Researcher: The target is a winged helix-turn-helix transcriptional regulator from Nitrosopumilus sp., and the binder is a nanobody.

Target sequence: MALVCYHGEIPHKINQERANSILKTVLDLNRRKIIFCIKNEPKTISQISEETGLSISSVYRKIRKLDEKKLLFLSGNINLHKKREFRYKSKIRKVVVVFDKNSIDVKIYSN

Starting nanobody: EVQLVESGGGVVQPGGSLRLSCVASRITSDLLLMAWYRQTPGNQRDWLATIMFSGQTLYADSVKGRFTVSRDNAKNTVYLQMNSLRPEDTALYYCRDEVSGYWGQGTLVTVSS

Modelled complex:
């Protein structure tokens, strides 16, 4: 089983537990919706809710789970009302899985 | 709804250190995103630092390298370690649960010779 995470074009081995955690995350329908929503640019909870169709509370719960798995970048900006607006971006850009010959090869491409 | 109580403020000389605590109770949210702010008279509350449930942090440039935010999730407590304090750090310090928008009552830090 080859378990590799790419930072740009440079591969790094990852352990099986980490790879399985990421696979479970991308196979979960609602977590995957959030990852697709935030893989290319950082977004607020409200933006994620609007784009995914998930309720605000559901987005928070899923963002918490992604955070627990260390799969998010956090950033912040001040909005027009001088309030800090926090934005989330996925650490996962792409996952490639080859299921073959009683093994799974996993390649994870990070942002 | 969440109740937040800050403590640990006091008077300290320039160059000194203080550690602030923020204890959360009546927790109806995940405490996903906790933050520290400070306020001087006549000014808006300034954001200082934020910490996610996982421990990931974000700091304002004005305090980066001097202040460290941390948390103990088992105690529902967030900390602000303030080192190399300067007179301009004199302020009322607040913690905030950014998800719920609730604030603590604040703890006063005075840095003077």
């Amino acid at each position: 089983m080859a378990l590799v995470c790419y930072h740009g074009e440079i591969p790094h081995k990852i352990n099986q537990e980490r790879a399985n955690s990421i696979l479970k995350t991308v196979l979960d329908l609602n977590r995957r919706k959030i990852i697709f929503c935030i893989k290319n640019e950082p977004k607020t909870i409200s933006q994620i809710s609007e784009e995914t169709g998930l309720s605000i509370s559901s987005v928070y719960r899923k963002i918490r789970k992604l955070d627990e798995k260390k799969l998010l970048f956090l950033s912040g900006n001040i909005n027009l009302h001088k309030k800090r607006e926090f934005r989330y971006k996925s650490k996962i850009r792409k996952v490639v899985v080859v299921f073959d010959k009683n093994s799974i090869d996993v390649k994870i491409y990070s942002n | 709804e969440v109740q937040l109580v800050e403590s640990g403020g006091g008077v300290v000389q320039p160059g000194g250190s203080l550690r602030l605590s923020c204890v959360a109770s009546r927790i109806t949210s995940d405490l996903l995103l906790m933050a520290w702010y400070r306020q001087t008279p006549g000014n808006q509350r300034d954001w200082l630092a934020t910490i996610m449930f996982s421990g990931q942090t974000l700091y304002a440039d004005s305090v980066k390298g001097r202040f460290t935010v941390s948390r103990d999730n088992a105690k529902n407590t967030v900390y602000l370690q303030m080192n190399s304090l300067r007179p301009e750090d004199t302020a009322l310090y607040y913690c905030r649960d950014e998800v719920s928008g609730y604030w603590g009552q604040g703890t006063l830090v005075t840095v003077s010779s």

Where is the site?

Modeller: It spans a helical surface carrying the target's Y60, R64, D67 and E68, and strands carrying L74, S75, F86 and Y88. Numbering is sequential along each chain, with no antibody scheme. All structures and outcomes here are computed, so real binding may differ.

Researcher: Each round changes the best design so far. What does V99H in CDR3 do?

Modeller: It is predicted to bind better, and is kept. Both side chains rest against the target's Y60, but histidine's flat ring may suit tyrosine better. The binder's L32 and L58 gain contacts, while its D30 loses a salt bridge to the target's R64.

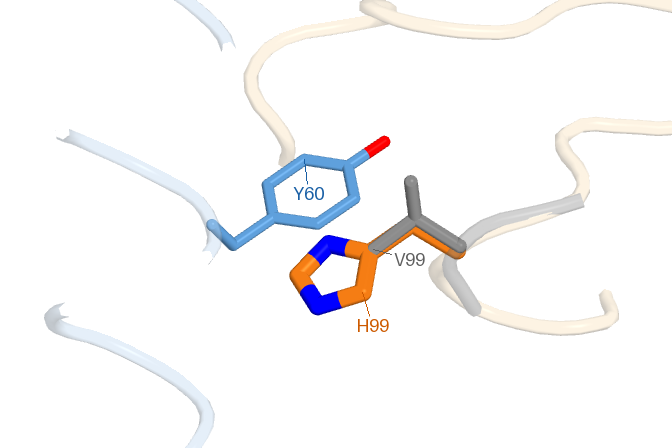
V99H beside Y60, with the old side chain gray, the new one orange and the target blue. The close-ups each come from a single predicted structure, whose polar contacts are dashed; the discussion ignores those that don't recur across predictions.

Researcher: And H99L?

Modeller: Predicted binding is weaker, so histidine stays. Leucine still touches the target's Y60 and the salt bridge returns, which suggests the ring matters more than that charge pair.

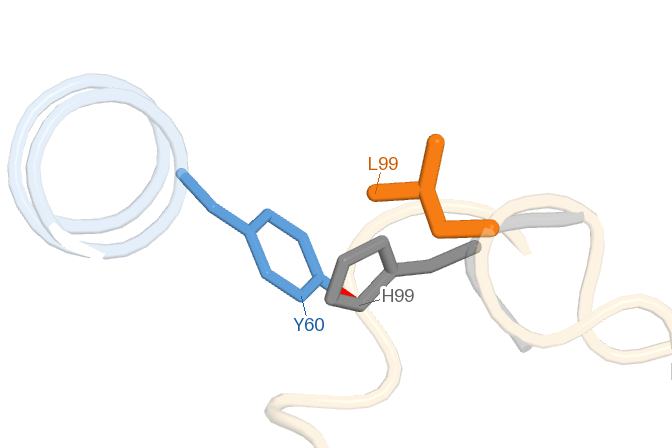
H99L with the target's Y60.

Researcher: What about L58P in CDR2?

Modeller: It is predicted to bind far worse, and is dropped. Leucine lies against the target's L74, S75 and F86, whereas the variant has no reliable placement. Proline may both shrink that contact and distort the binder's strand.

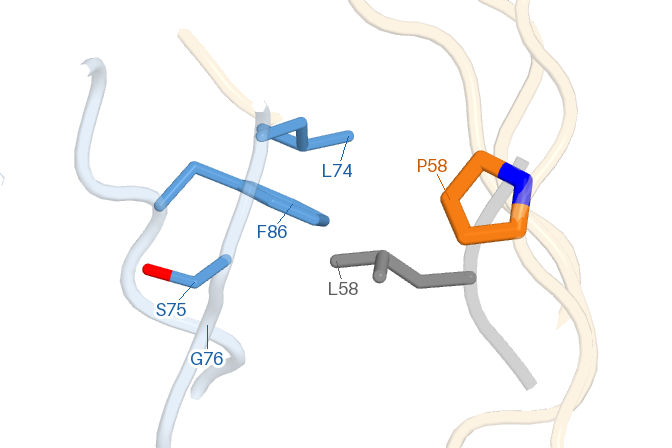
L58P with the target's L74, S75, G76 and F86.

Researcher: How does M52S, also in CDR2, fare?

Modeller: This is predicted to bind more tightly and becomes the best design so far. Methionine's packing against the target's D67, L74 and Y88 gives way to a serine hydrogen bond with D67. The binder's S54 and Q56 also gain bonds to D67, though S54 loses one to the target's K70. A small hydroxyl probably lets the loop gather around the aspartate.

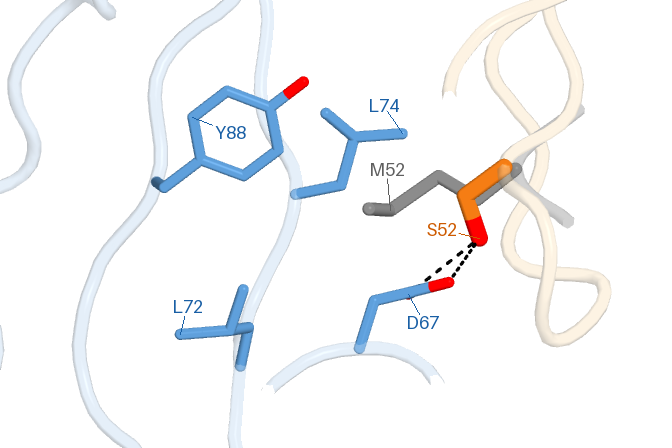
M52S with the target's D67, L72, L74 and Y88.

Researcher: And S54L with L58N?

Modeller: The pair is predicted to bind much more weakly and is discarded, with no dependable pose. Leucine lacks the hydroxyl that S54 offers the target's D67, and asparagine is polar where L58 meets hydrophobic side chains. Either could be responsible.

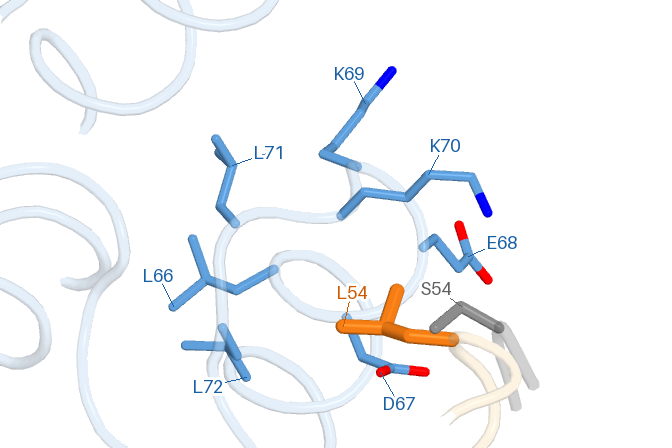
S54L, laid onto the earlier design's pose, near the target's D67, E68 and K70.

Researcher: What happens on reverting with H99V?

Modeller: Predicted binding gets worse, so histidine remains. Valine still meets the target's Y60, but the binder's D30 no longer does. The comparison again favors the ring.

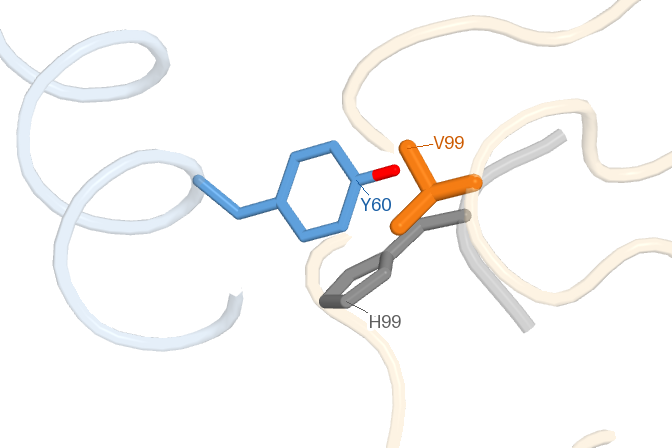
H99V with the target's Y60.

Researcher: What about L32T in CDR1 with H99W?

Modeller: They are predicted to bind far worse and are not kept. Threonine hydrogen-bonds to the target's Y60 but loses leucine's contact with D67, while tryptophan reaches beyond Y60 to I45 and I56. Lost leucine packing or excess bulk could be the cost; the pair cannot separate them.

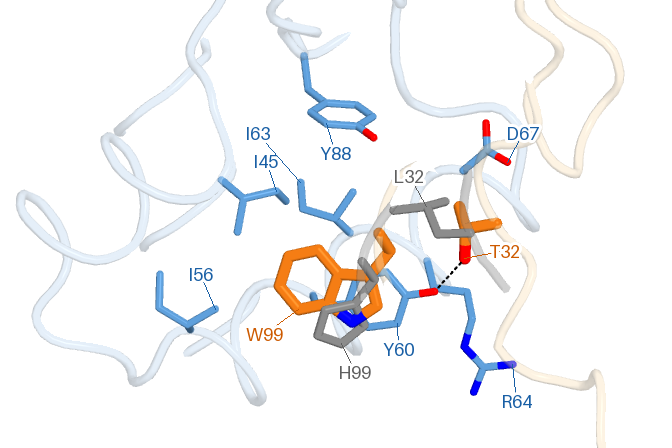
L32T and H99W with the target's I45, I56, Y60, R64 and D67.

Researcher: And D30E with L32K, both in CDR1?

Modeller: Much weaker binding is predicted, so both are dropped. Aspartate contacts the target's Y60 and R64, but glutamate only grazes R64. Lysine finds no stable partner, perhaps disfavored near that positive arginine, and the binder's L33 loses the target's L74.

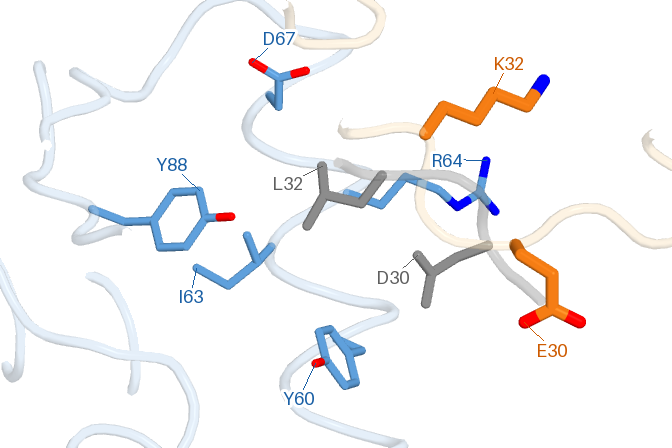
D30E and L32K with the target's Y60, I63, R64 and D67.

Researcher: How about H99F?

Modeller: It is predicted to bind about as well, and histidine stays. Phenylalanine keeps the target's Y60, adds I56 and comes with the binder's D30 salt bridge restored. The tie fits a preference for a modest aromatic ring.

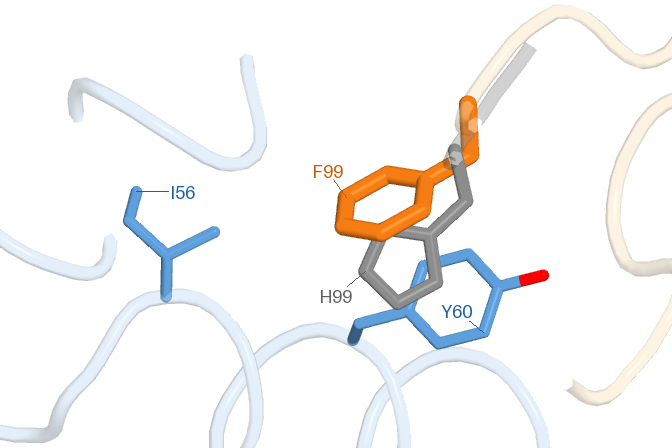
H99F with the target's I56 and Y60.

Researcher: What of L33F in CDR1 with L58N?

Modeller: That variant is predicted to bind far more weakly and is set aside, lacking a credible pose. Both leucines touch the target's L74 and F86. Phenylalanine may crowd this patch and asparagine may cover it poorly, but neither is tested alone.

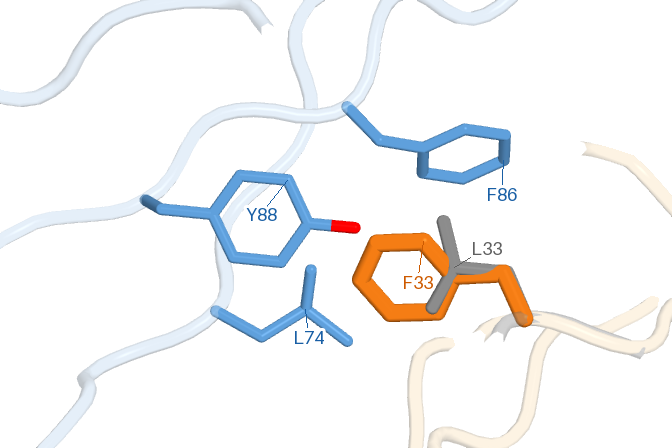
L33F, laid onto the earlier design's pose, with the target's L74, F86 and Y88.

Researcher: And L31S in CDR1 with E98I in CDR3?

Modeller: Together they are predicted to bind better, and both carry forward. Leucine 31 has no lasting contact, and serine just brushes the target's Y60. Isoleucine replaces a charge against the target's F86, plausibly a better hydrophobic match, though the credit cannot be divided. The binder's H99 now touches I45 and hydrogen-bonds to Y88, while its D30 trades Y60 for the R64 salt bridge.

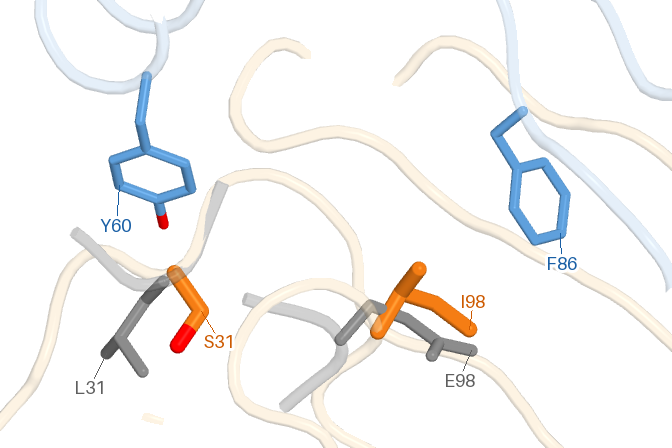
L31S and E98I with the target's Y60 and F86.

Researcher: What do S31G and S54F do?

Modeller: They are predicted to bind much worse, with no trustworthy pose, and neither stays. Glycine may loosen CDR1, while phenylalanine swaps a hydroxyl bonded to the target's D67 for a bulky ring. The second seems likelier to matter, since S31 contributes little contact.

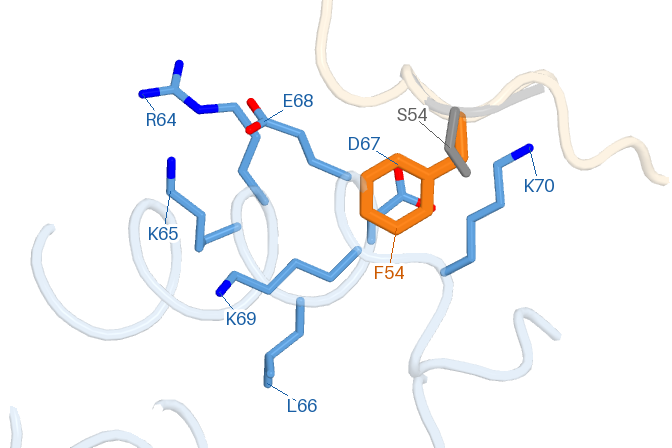
S54F, laid onto the earlier design's pose, near the target's R64, D67 and K70.

Researcher: And F53Y with L58F in CDR2?

Modeller: Predicted binding is far weaker, so both are discarded. Tyrosine retains the contacts with the target's D67 and E68 and adds R64. Phenylalanine 58 meets G76 instead of L74, S75 and F86, hinting that it fits leucine's place badly.

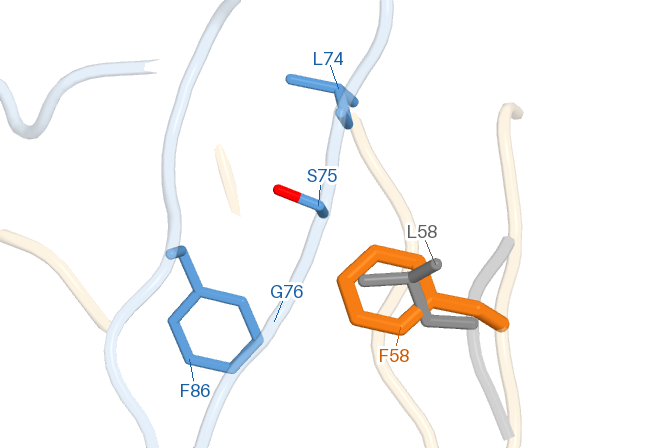
L58F with the target's L74, S75, G76 and F86.

Researcher: How about L32R with L33V?

Modeller: These are predicted to bind far worse and are dropped. Leucine 32 nestles among the target's Y60, I63, R64, D67 and Y88, but arginine only skims Y60. Valine keeps F86 and gains a backbone bond to Y60, yet loses L74. The binder shifts position, suggesting that these leucines help seat it.

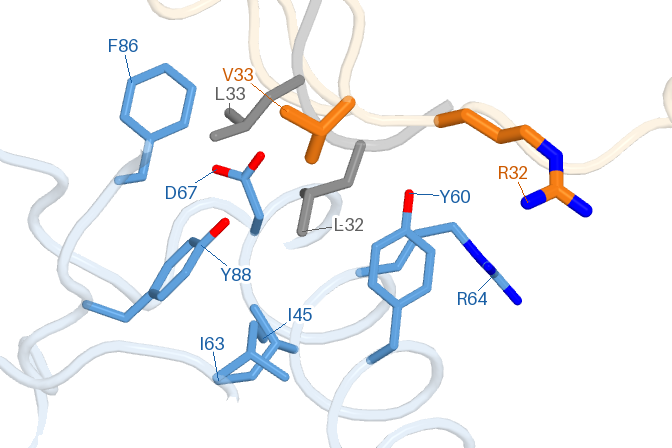
L32R and L33V with the target's Y60, I63, R64, D67, F86 and Y88.

Researcher: And D30N with L33D?

Modeller: Much weaker binding is predicted, without a convincing pose, so neither is kept. Asparagine cannot form the salt bridge to the target's R64, and aspartate brings a charge to hydrophobic L74 and F86. Both may contribute.

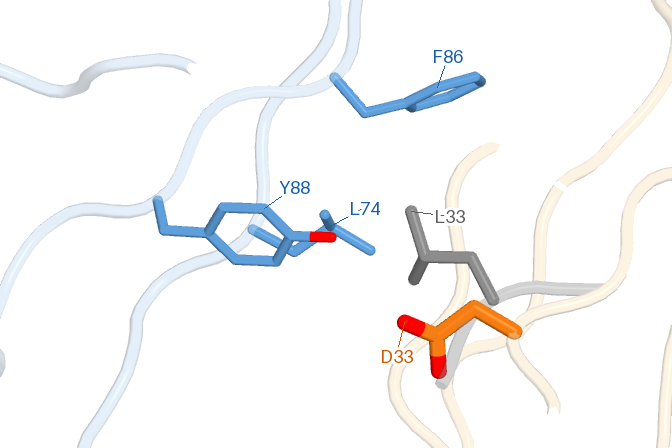
L33D, laid onto the earlier design's pose, with the target's L74, F86 and Y88.

Researcher: What about L32V?

Modeller: It is predicted to bind worse, so leucine stays. Valine retains most contacts but misses the target's I63, and the binder's H99 loses I45 and its bond to Y88. Leucine's extra reach probably matters.

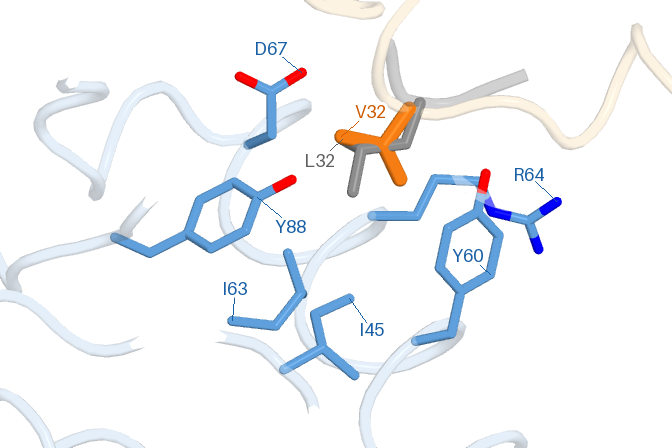
L32V with the target's I45, Y60, I63, R64, D67 and Y88.

Researcher: Which design is best overall?

Modeller: The one carrying L31S, M52S, E98I and V99H. It is predicted to bind far better than the start, with a confidently modelled interface.

Final nanobody: EVQLVESGGGVVQPGGSLRLSCVASRITSDSLLMAWYRQTPGNQRDWLATISFSGQTLYADSVKGRFTVSRDNAKNTVYLQMNSLRPEDTALYYCRDIHSGYWGQGTLVTVSS

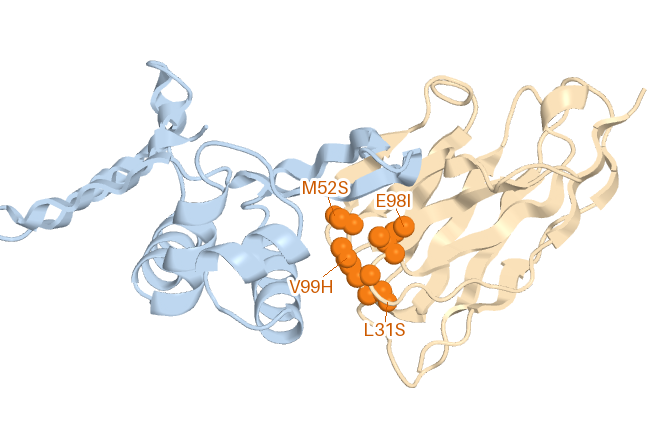
The final complex, with the target pale blue, the binder pale orange and the changed side chains as orange spheres.

Researcher: So what does this target want?

Modeller: The predictions favor leucine at binder position 32, reaching the target's I63, and histidine or phenylalanine at 99, against Y60. Around the target's D67 they favor the small hydrogen-bonding S52, supported by S54 and Q56. The hydrophobic L74 and F86 patch is covered by the binder's L33, L58 and I98, with framework W47 and CDR2's T50 also on F86. The binder's D30 pairs with R64, though that salt bridge does not track the outcomes.

They disfavor valine at 32, valine or leucine at 99, and proline at 58. Charges at 32 or 33, bulk at 33, 54 or 58, and asparagine at 58 also look best avoided, although that evidence comes only from paired changes.